# Reading a nanobody interface on TsaE

A methionine, flexible and hydrophobic, sits on a short helical stretch of the tRNA threonylcarbamoyladenosine biosynthesis protein TsaE. With a nearby tryptophan and several acidic side chains, it forms the site for the nanobody followed here. Every structure and outcome below comes from computation, and none has been measured at the bench.

Target sequence: MILNVDHLDELDTVAHQLLAEGRQRPVWLLDGEMGAGKTTLIKALCRALGVVSTVHSPTFSIVNEYTTHEGHSVYHFDCYRLKNEAEALDIGIEEYFASGDYCFIEWPERIMSLWPAMYYQIQLSVDTDGHRIIEAEIV

Starting nanobody: EVQLVESGGGLVQPGGSLRLSCAASGFTSSLRTMGWFRQAPGQEREFVALIILSGGSTDYEDSAKGRFTISRDNAKNTVYLQMNSLKPEDTGVYFCAASRRLTRRGRDYDYWGQGTQVTVSS

Folding the sequences together gives this model.
Amino acid sequence: MILNVDHLDELDTVAHQLLAEGRQRPVWLLDGEMGAGKTTLIKALCRALGVVSTVHSPTFSIVNEYTTHEGHSVYHFDCYRLKNEAEALDIGIEEYFASGDYCFIEWPERIMSLWPAMYYQIQLSVDTDGHRIIEAEIV
Amino acid sequence: EVQLVESGGGLVQPGGSLRLSCAASGFTSSLRTMGWFRQAPGQEREFVALIILSGGSTDYEDSAKGRFTISRDNAKNTVYLQMNSLKPEDTGVYFCAASRRLTRRGRDYDYWGQGTQVTVSS
Repeated sequence: MILNVDHLDELDTVAHQLLAEGRQRPVWLLDGEMGAGKTTLIKALCRALGVVSTVHSPTFSIVNEYTTHEGHSVYHFDCYRLKNEAEALDIGIEEYFASGDYCFIEWPERIMSLWPAMYYQIQLSVDTDGHRIIEAEIV
Repeated sequence: EVQLVESGGGLVQPGGSLRLSCAASGFTSSLRTMGWFRQAPGQEREFVALIILSGGSTDYEDSAKGRFTISRDNAKNTVYLQMNSLKPEDTGVYFCAASRRLTRRGRDYDYWGQGTQVTVSS
């Protein structure tokens, strides 16, 4: 799937389209340069999933936990400042991946050896005109 | 538009070492990942190692970890695979590949070299 995003107000529609394709994969790998819109897209995904609250004072700094209207957990991992893959293992990241709850992962290259066999891959880029391109694939 | 040229293959005894090189030329600015794949006779092409061109993160298949090292010479757009403690099961044709994507999957690699033979005789 390839989506062109000209305006930020399109992100809620884009999030629904991505969820319709990617719902079979709880683990999502969001690849893109700094400033490409990864965190903004994750916020739109959380809105589309019906997230209503953030878990206060999460146990680990690299993971944010959210709760939906229906009481399901949604996890956002920001691996940018991960020291090494041993830190990810120490927090039990593989248990998050196995939980069946959505895991949105920024900077997934920091944990490449820990990727599950099946995931939804998202590439965010900016074209020469400053427009966002979102490429998504079920793996 | 991108060309990849491998070198450094050959015949080596078990426990020996080889250093493979892959020189990239052409329009390389769009590349995200460079890597090495190998193909033994009658087998599918298998992932060996990769390097992310920005930041230099690396990843390896399990049997290569601790024995092989992938590295990059930024000045020459050249990627190396240092292979130590070689085993007969490492025998095969080694291909350099490059992708515009962050990936381990061979089908996501847009550019491929012609391959270099590595033979580890027992």

Residues are numbered sequentially along each chain, without an antibody numbering scheme. Every change is made to the working design, meaning the best nanobody so far.

## 1. R to F at position 101

In the binder's CDR3, R101 forms a salt bridge with target E137. With phenylalanine there, predicted affinity is about the same, and the starting design stays. The ring lies against target Q121, Q123 and E135, so new packing may offset the lost charge pair.

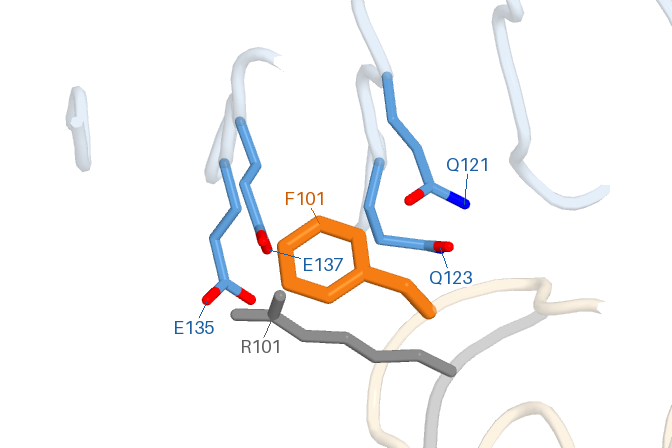
R to F at position 101, with the old side chain gray, the new one orange, and target Q121, Q123, E135 and E137 blue. The close-ups each come from a single predicted structure, whose polar contacts are dashed; the description keeps to bonds found in a majority of the models.

## 2. L to H at position 102

CDR3's L102 nestles among target D31, E109, M112 and W115, with a backbone hydrogen bond to Q121. The histidine variant is a poorer predicted binder and is dropped. It cannot be placed reliably, but a polar ring plausibly suits this partly hydrophobic spot less well than leucine.

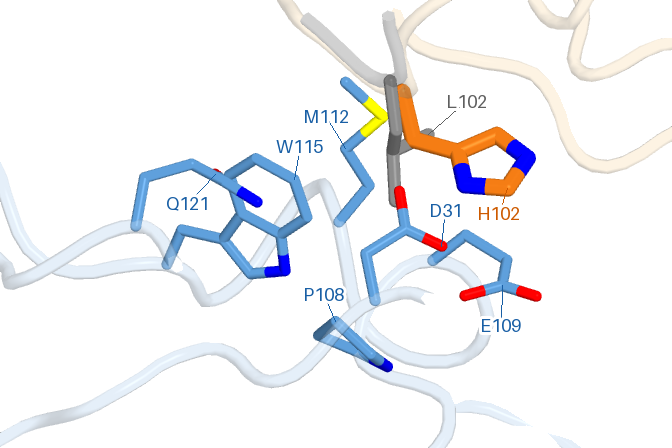
L to H at position 102, among target D31, E109, M112 and W115.

## 3. D to F at position 59

D59, in the binder's CDR2, only grazes target M112 and S113. With phenylalanine, the modelled interface improves greatly, and this becomes the working design. The ring rests against both residues, probably giving the methionine a better partner than a carboxylate. Elsewhere, binder S57 now meets target E109, binder L102 reaches target P108, and binder R104 touches target W115.

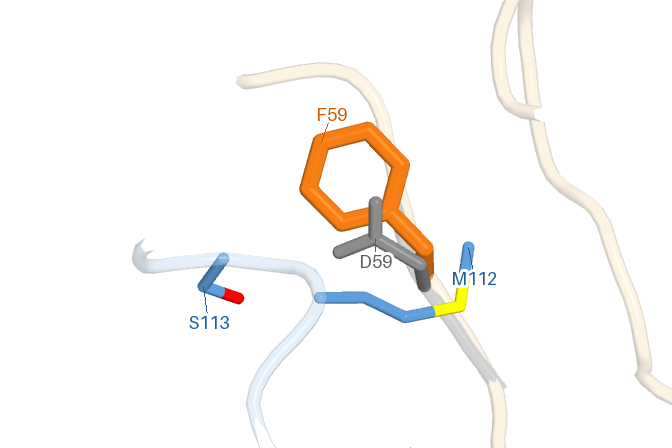
D to F at position 59, beside target M112 and S113.

## 4. R to K at position 105

CDR3's R105 makes a salt bridge to target E137 and leans on V139. Predicted affinity is much lower with lysine, so arginine stays. No dependable binding geometry emerges. Since lysine keeps the charge, arginine's longer reach or broad hydrogen-bonding head may be what matters.

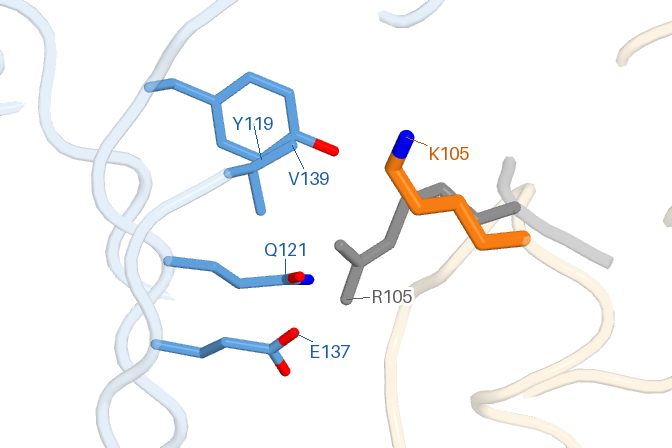
R to K at position 105, near target Y119, Q121, E137 and V139.

## 5. R to K at position 32, L to H at position 102, R to Y at position 105

R32, in CDR1, forms salt bridges with target D31 and E109. Binder L102 touches target D31, P108, E109 and W115, while binder R105 engages target E137 and V139. Changed together, they give a far poorer predicted binder, which is discarded. Its placement is uncertain and no single change can take the blame, although the histidine is already unfavorable alone in variant 2.

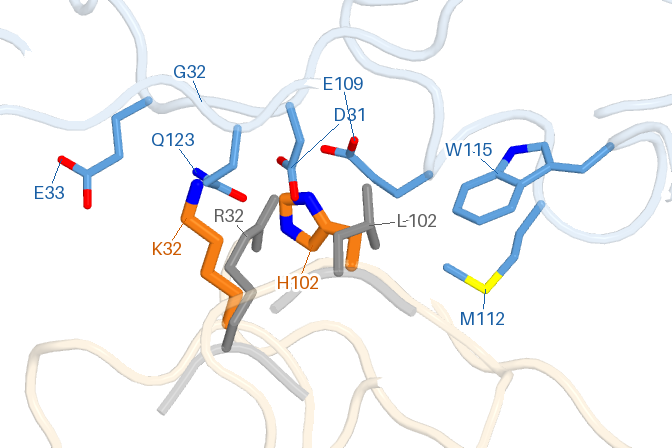
L to H at position 102 and R to K at position 32, with target D31, E109, M112 and W115.

## 6. S to A at position 57, F to Y at position 59, R to K at position 105

In CDR2, S57 touches target E109, and F59 covers target M112 and S113. CDR3's R105 pairs with target E137. The modelled interface deteriorates, and none of the changes is kept. The alanine and tyrosine retain their predecessors' neighbors, but the lysine scarcely reaches target E137 and V139. That makes it the likeliest cause, though the contacts do not explain why the loss is milder than with lysine alone.

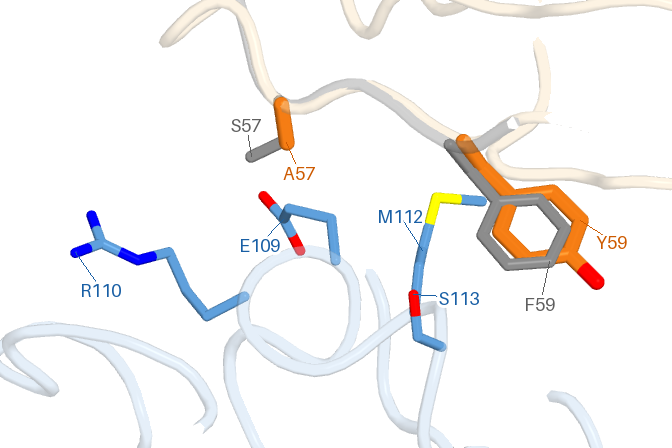
F to Y at position 59 and S to A at position 57, along target E109, R110, M112 and S113.

## 7. R to T at position 105

Threonine now replaces the arginine that spans target E137 and V139. Predicted affinity falls steeply, and R105 remains. The variant has no trustworthy placement, but a short, neutral side chain cannot form the salt bridge and probably misses the valine too.

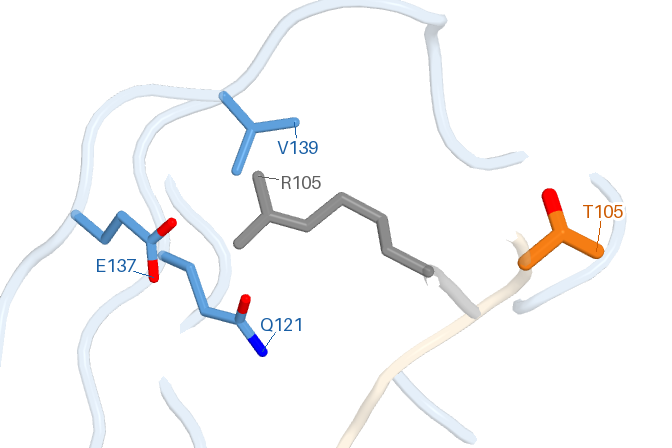
R to T at position 105, near target Q121, E137 and V139.

## 8. F to I at position 59

The binder's ring over target M112 and S113 gives way to a branched hydrophobic side chain. This is a much poorer predicted binder, so F59 stays. Isoleucine touches target M112 but not S113. Binder I52 gains contact with target E109 as binder S57 loses it. Binder L102 also leaves target P108, and binder R104 loses a hydrogen bond to the target's M112 backbone. Hydrophobicity alone seems insufficient, and the ring's shape may help seat the surrounding loops.

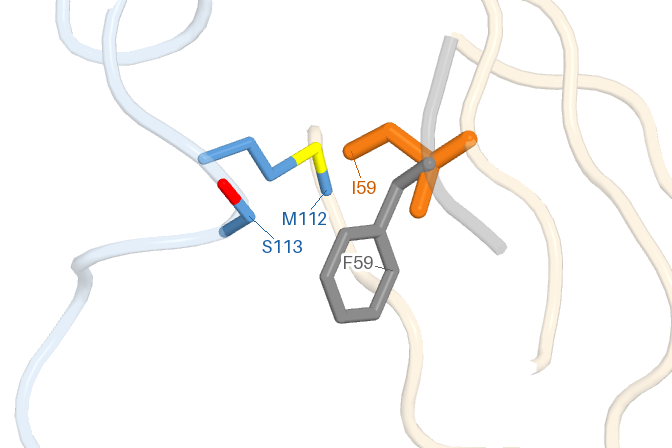
F to I at position 59, beside target M112 and S113.

## 9. R to V at position 104

CDR3's R104 lies along target M112 and W115 and hydrogen-bonds to the M112 backbone. With valine, the modelled interface deteriorates sharply, and the change is dropped. The binding geometry is unresolved, but valine presumably lacks the reach, and its side chain cannot donate a hydrogen bond.

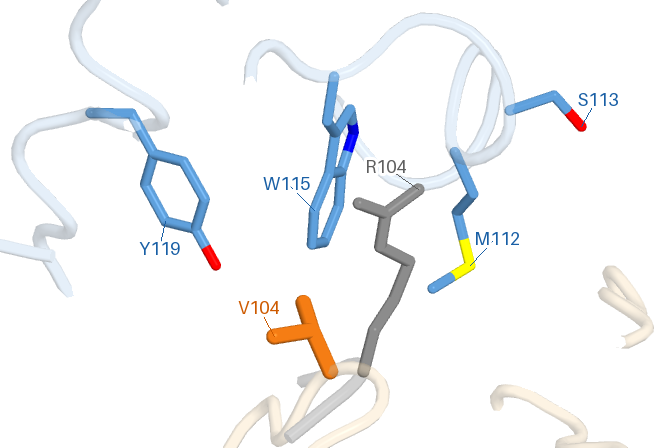
R to V at position 104, with the variant laid onto the earlier design's pose beside target M112, S113, W115 and Y119.

## 10. R to K at position 104

The same arginine, against target M112 and W115, becomes lysine. Predicted affinity is higher, and K104 joins the working design. Lysine preserves the packing and the hydrogen bond, while binder R100 gains a backbone hydrogen bond to target Q123. The local contacts do not explain the gain, though a slimmer tip might let CDR3 settle better.

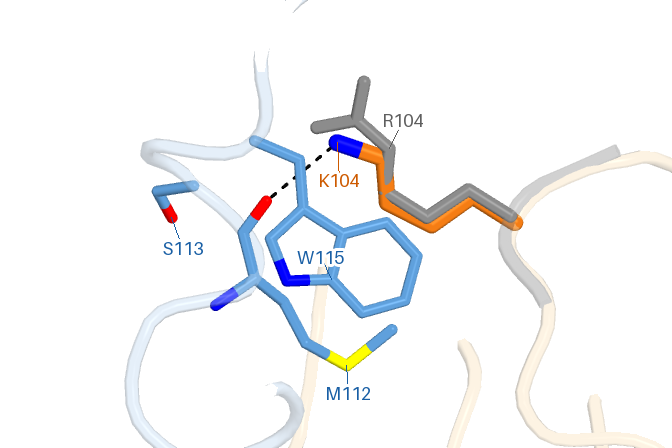
R to K at position 104, with target M112, S113 and W115.

## 11. F to Q at position 59

Glutamine takes the place of the phenylalanine covering target M112 and S113. The result is a far poorer predicted binder, and F59 is retained. Glutamine still reaches both residues, but binder S57 loses touch with target E109. A flexible, polar amide probably makes a weak substitute for a broad aromatic face.

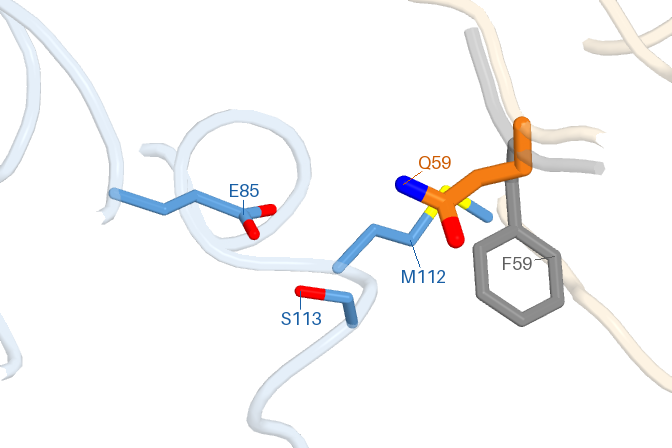
F to Q at position 59, near target E85, M112 and S113.

## 12. I to A at position 52, G to D at position 55, R to F at position 101

In CDR2, I52 contacts target E109 and M112, while G55 has no consistent partner. CDR3's R101 pairs with target E137. The modelled interface improves, and all three changes are carried forward.

Binder A52 keeps only the contact with target E109. Binder D55 lies against target R110 and forms a salt bridge with it, despite the like charge of nearby E109. Binder F101 rests on target Q123 and E135. Meanwhile, target E109 gains a hydrogen bond from binder S54 and loses its salt bridge to binder R32. The new charge pair may help, but this variant cannot apportion the credit.

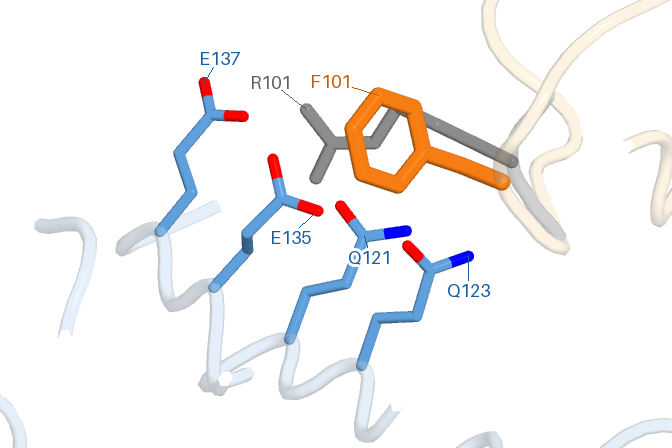
R to F at position 101, among target Q121, Q123, E135 and E137.

## 13. S to P at position 57

Binder S57 now both touches target E109 and hydrogen-bonds to its backbone. Proline lowers predicted affinity, so serine stays. The packing survives but the hydrogen bond goes, a likely cost given that proline has no donor and also constrains the loop. Target E109 regains its salt bridge to binder R32 and loses contact with binder A52.

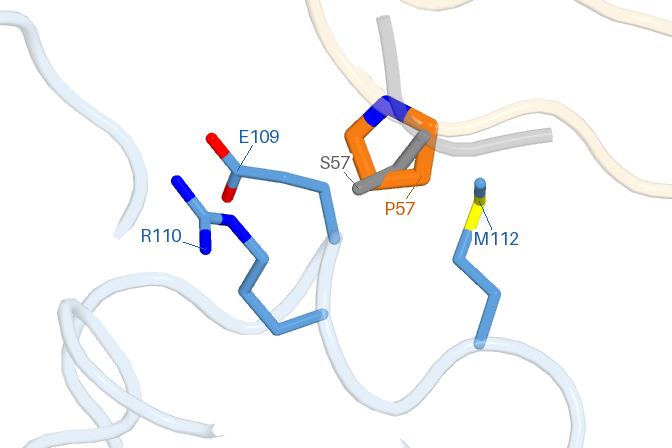
S to P at position 57, beside target E109, R110 and M112.

## 14. D to G at position 55

Binder D55, paired with target R110 and close to E109, returns to glycine. The modelled interface deteriorates, and aspartate is kept. Glycine makes no lasting contact. This isolates one change from variant 12 and suggests that attraction to target R110 outweighs repulsion from E109.

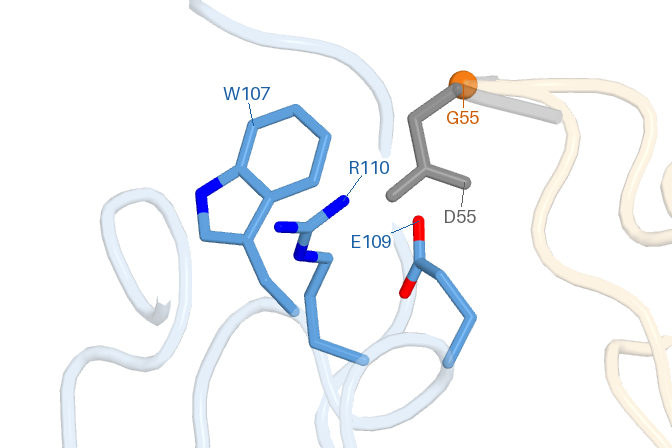
D to G at position 55, near target W107, E109 and R110.

## 15. S to H at position 54

CDR2's S54 hydrogen-bonds to target E109. Histidine makes a poorer predicted binder and is not adopted. Its ring lies against target E33 instead, while target E109 recovers binder R32 and loses binder A52. A small hydroxyl seems to fit beside this glutamate better than a bulky ring.

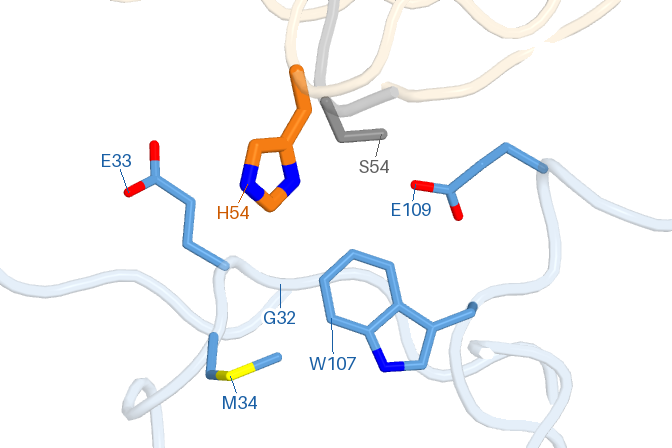
S to H at position 54, with target E33, W107 and E109.

## The resulting design

Variant 12 is the best overall, a far better predicted binder than the start. Its new residues are A52, D55, F59, F101 and K104, and its interface is modelled with confidence.

Final nanobody: EVQLVESGGGLVQPGGSLRLSCAASGFTSSLRTMGWFRQAPGQEREFVALIALSDGSTFYEDSAKGRFTISRDNAKNTVYLQMNSLKPEDTGVYFCAASRFLTKRGRDYDYWGQGTQVTVSS

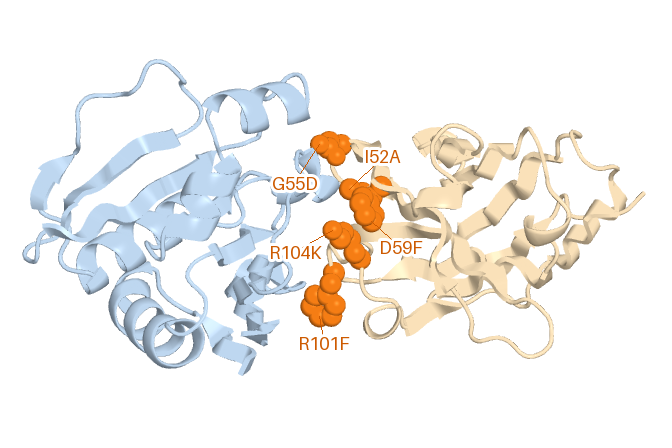
The whole final complex, with the target pale blue, the binder pale orange, and side chains that differ from the start as orange spheres.

## What this target wants

In CDR2, the predictions favor an aromatic ring at position 59 over target M112 and S113, with phenylalanine the best supported. They also favor serines at 54 and 57 to hydrogen-bond with target E109, and aspartate at 55 opposite target R110.

In CDR3, they favor leucine at 102 against target P108 and W115, and arginine at 105 across target E137 and V139. Position 104 suits a long hydrogen-bond donor that reaches the target's M112 backbone, preferably lysine. Position 101 accepts arginine or phenylalanine, while the separate value of alanine at 52 is unknown.

The predictions argue against aspartate, isoleucine or glutamine at 59, histidine at 54 or 102, proline at 57, and short side chains at 104 or 105. Even a conservative change depends on its setting: R to K raises predicted affinity at 104 and sharply lowers it at 105.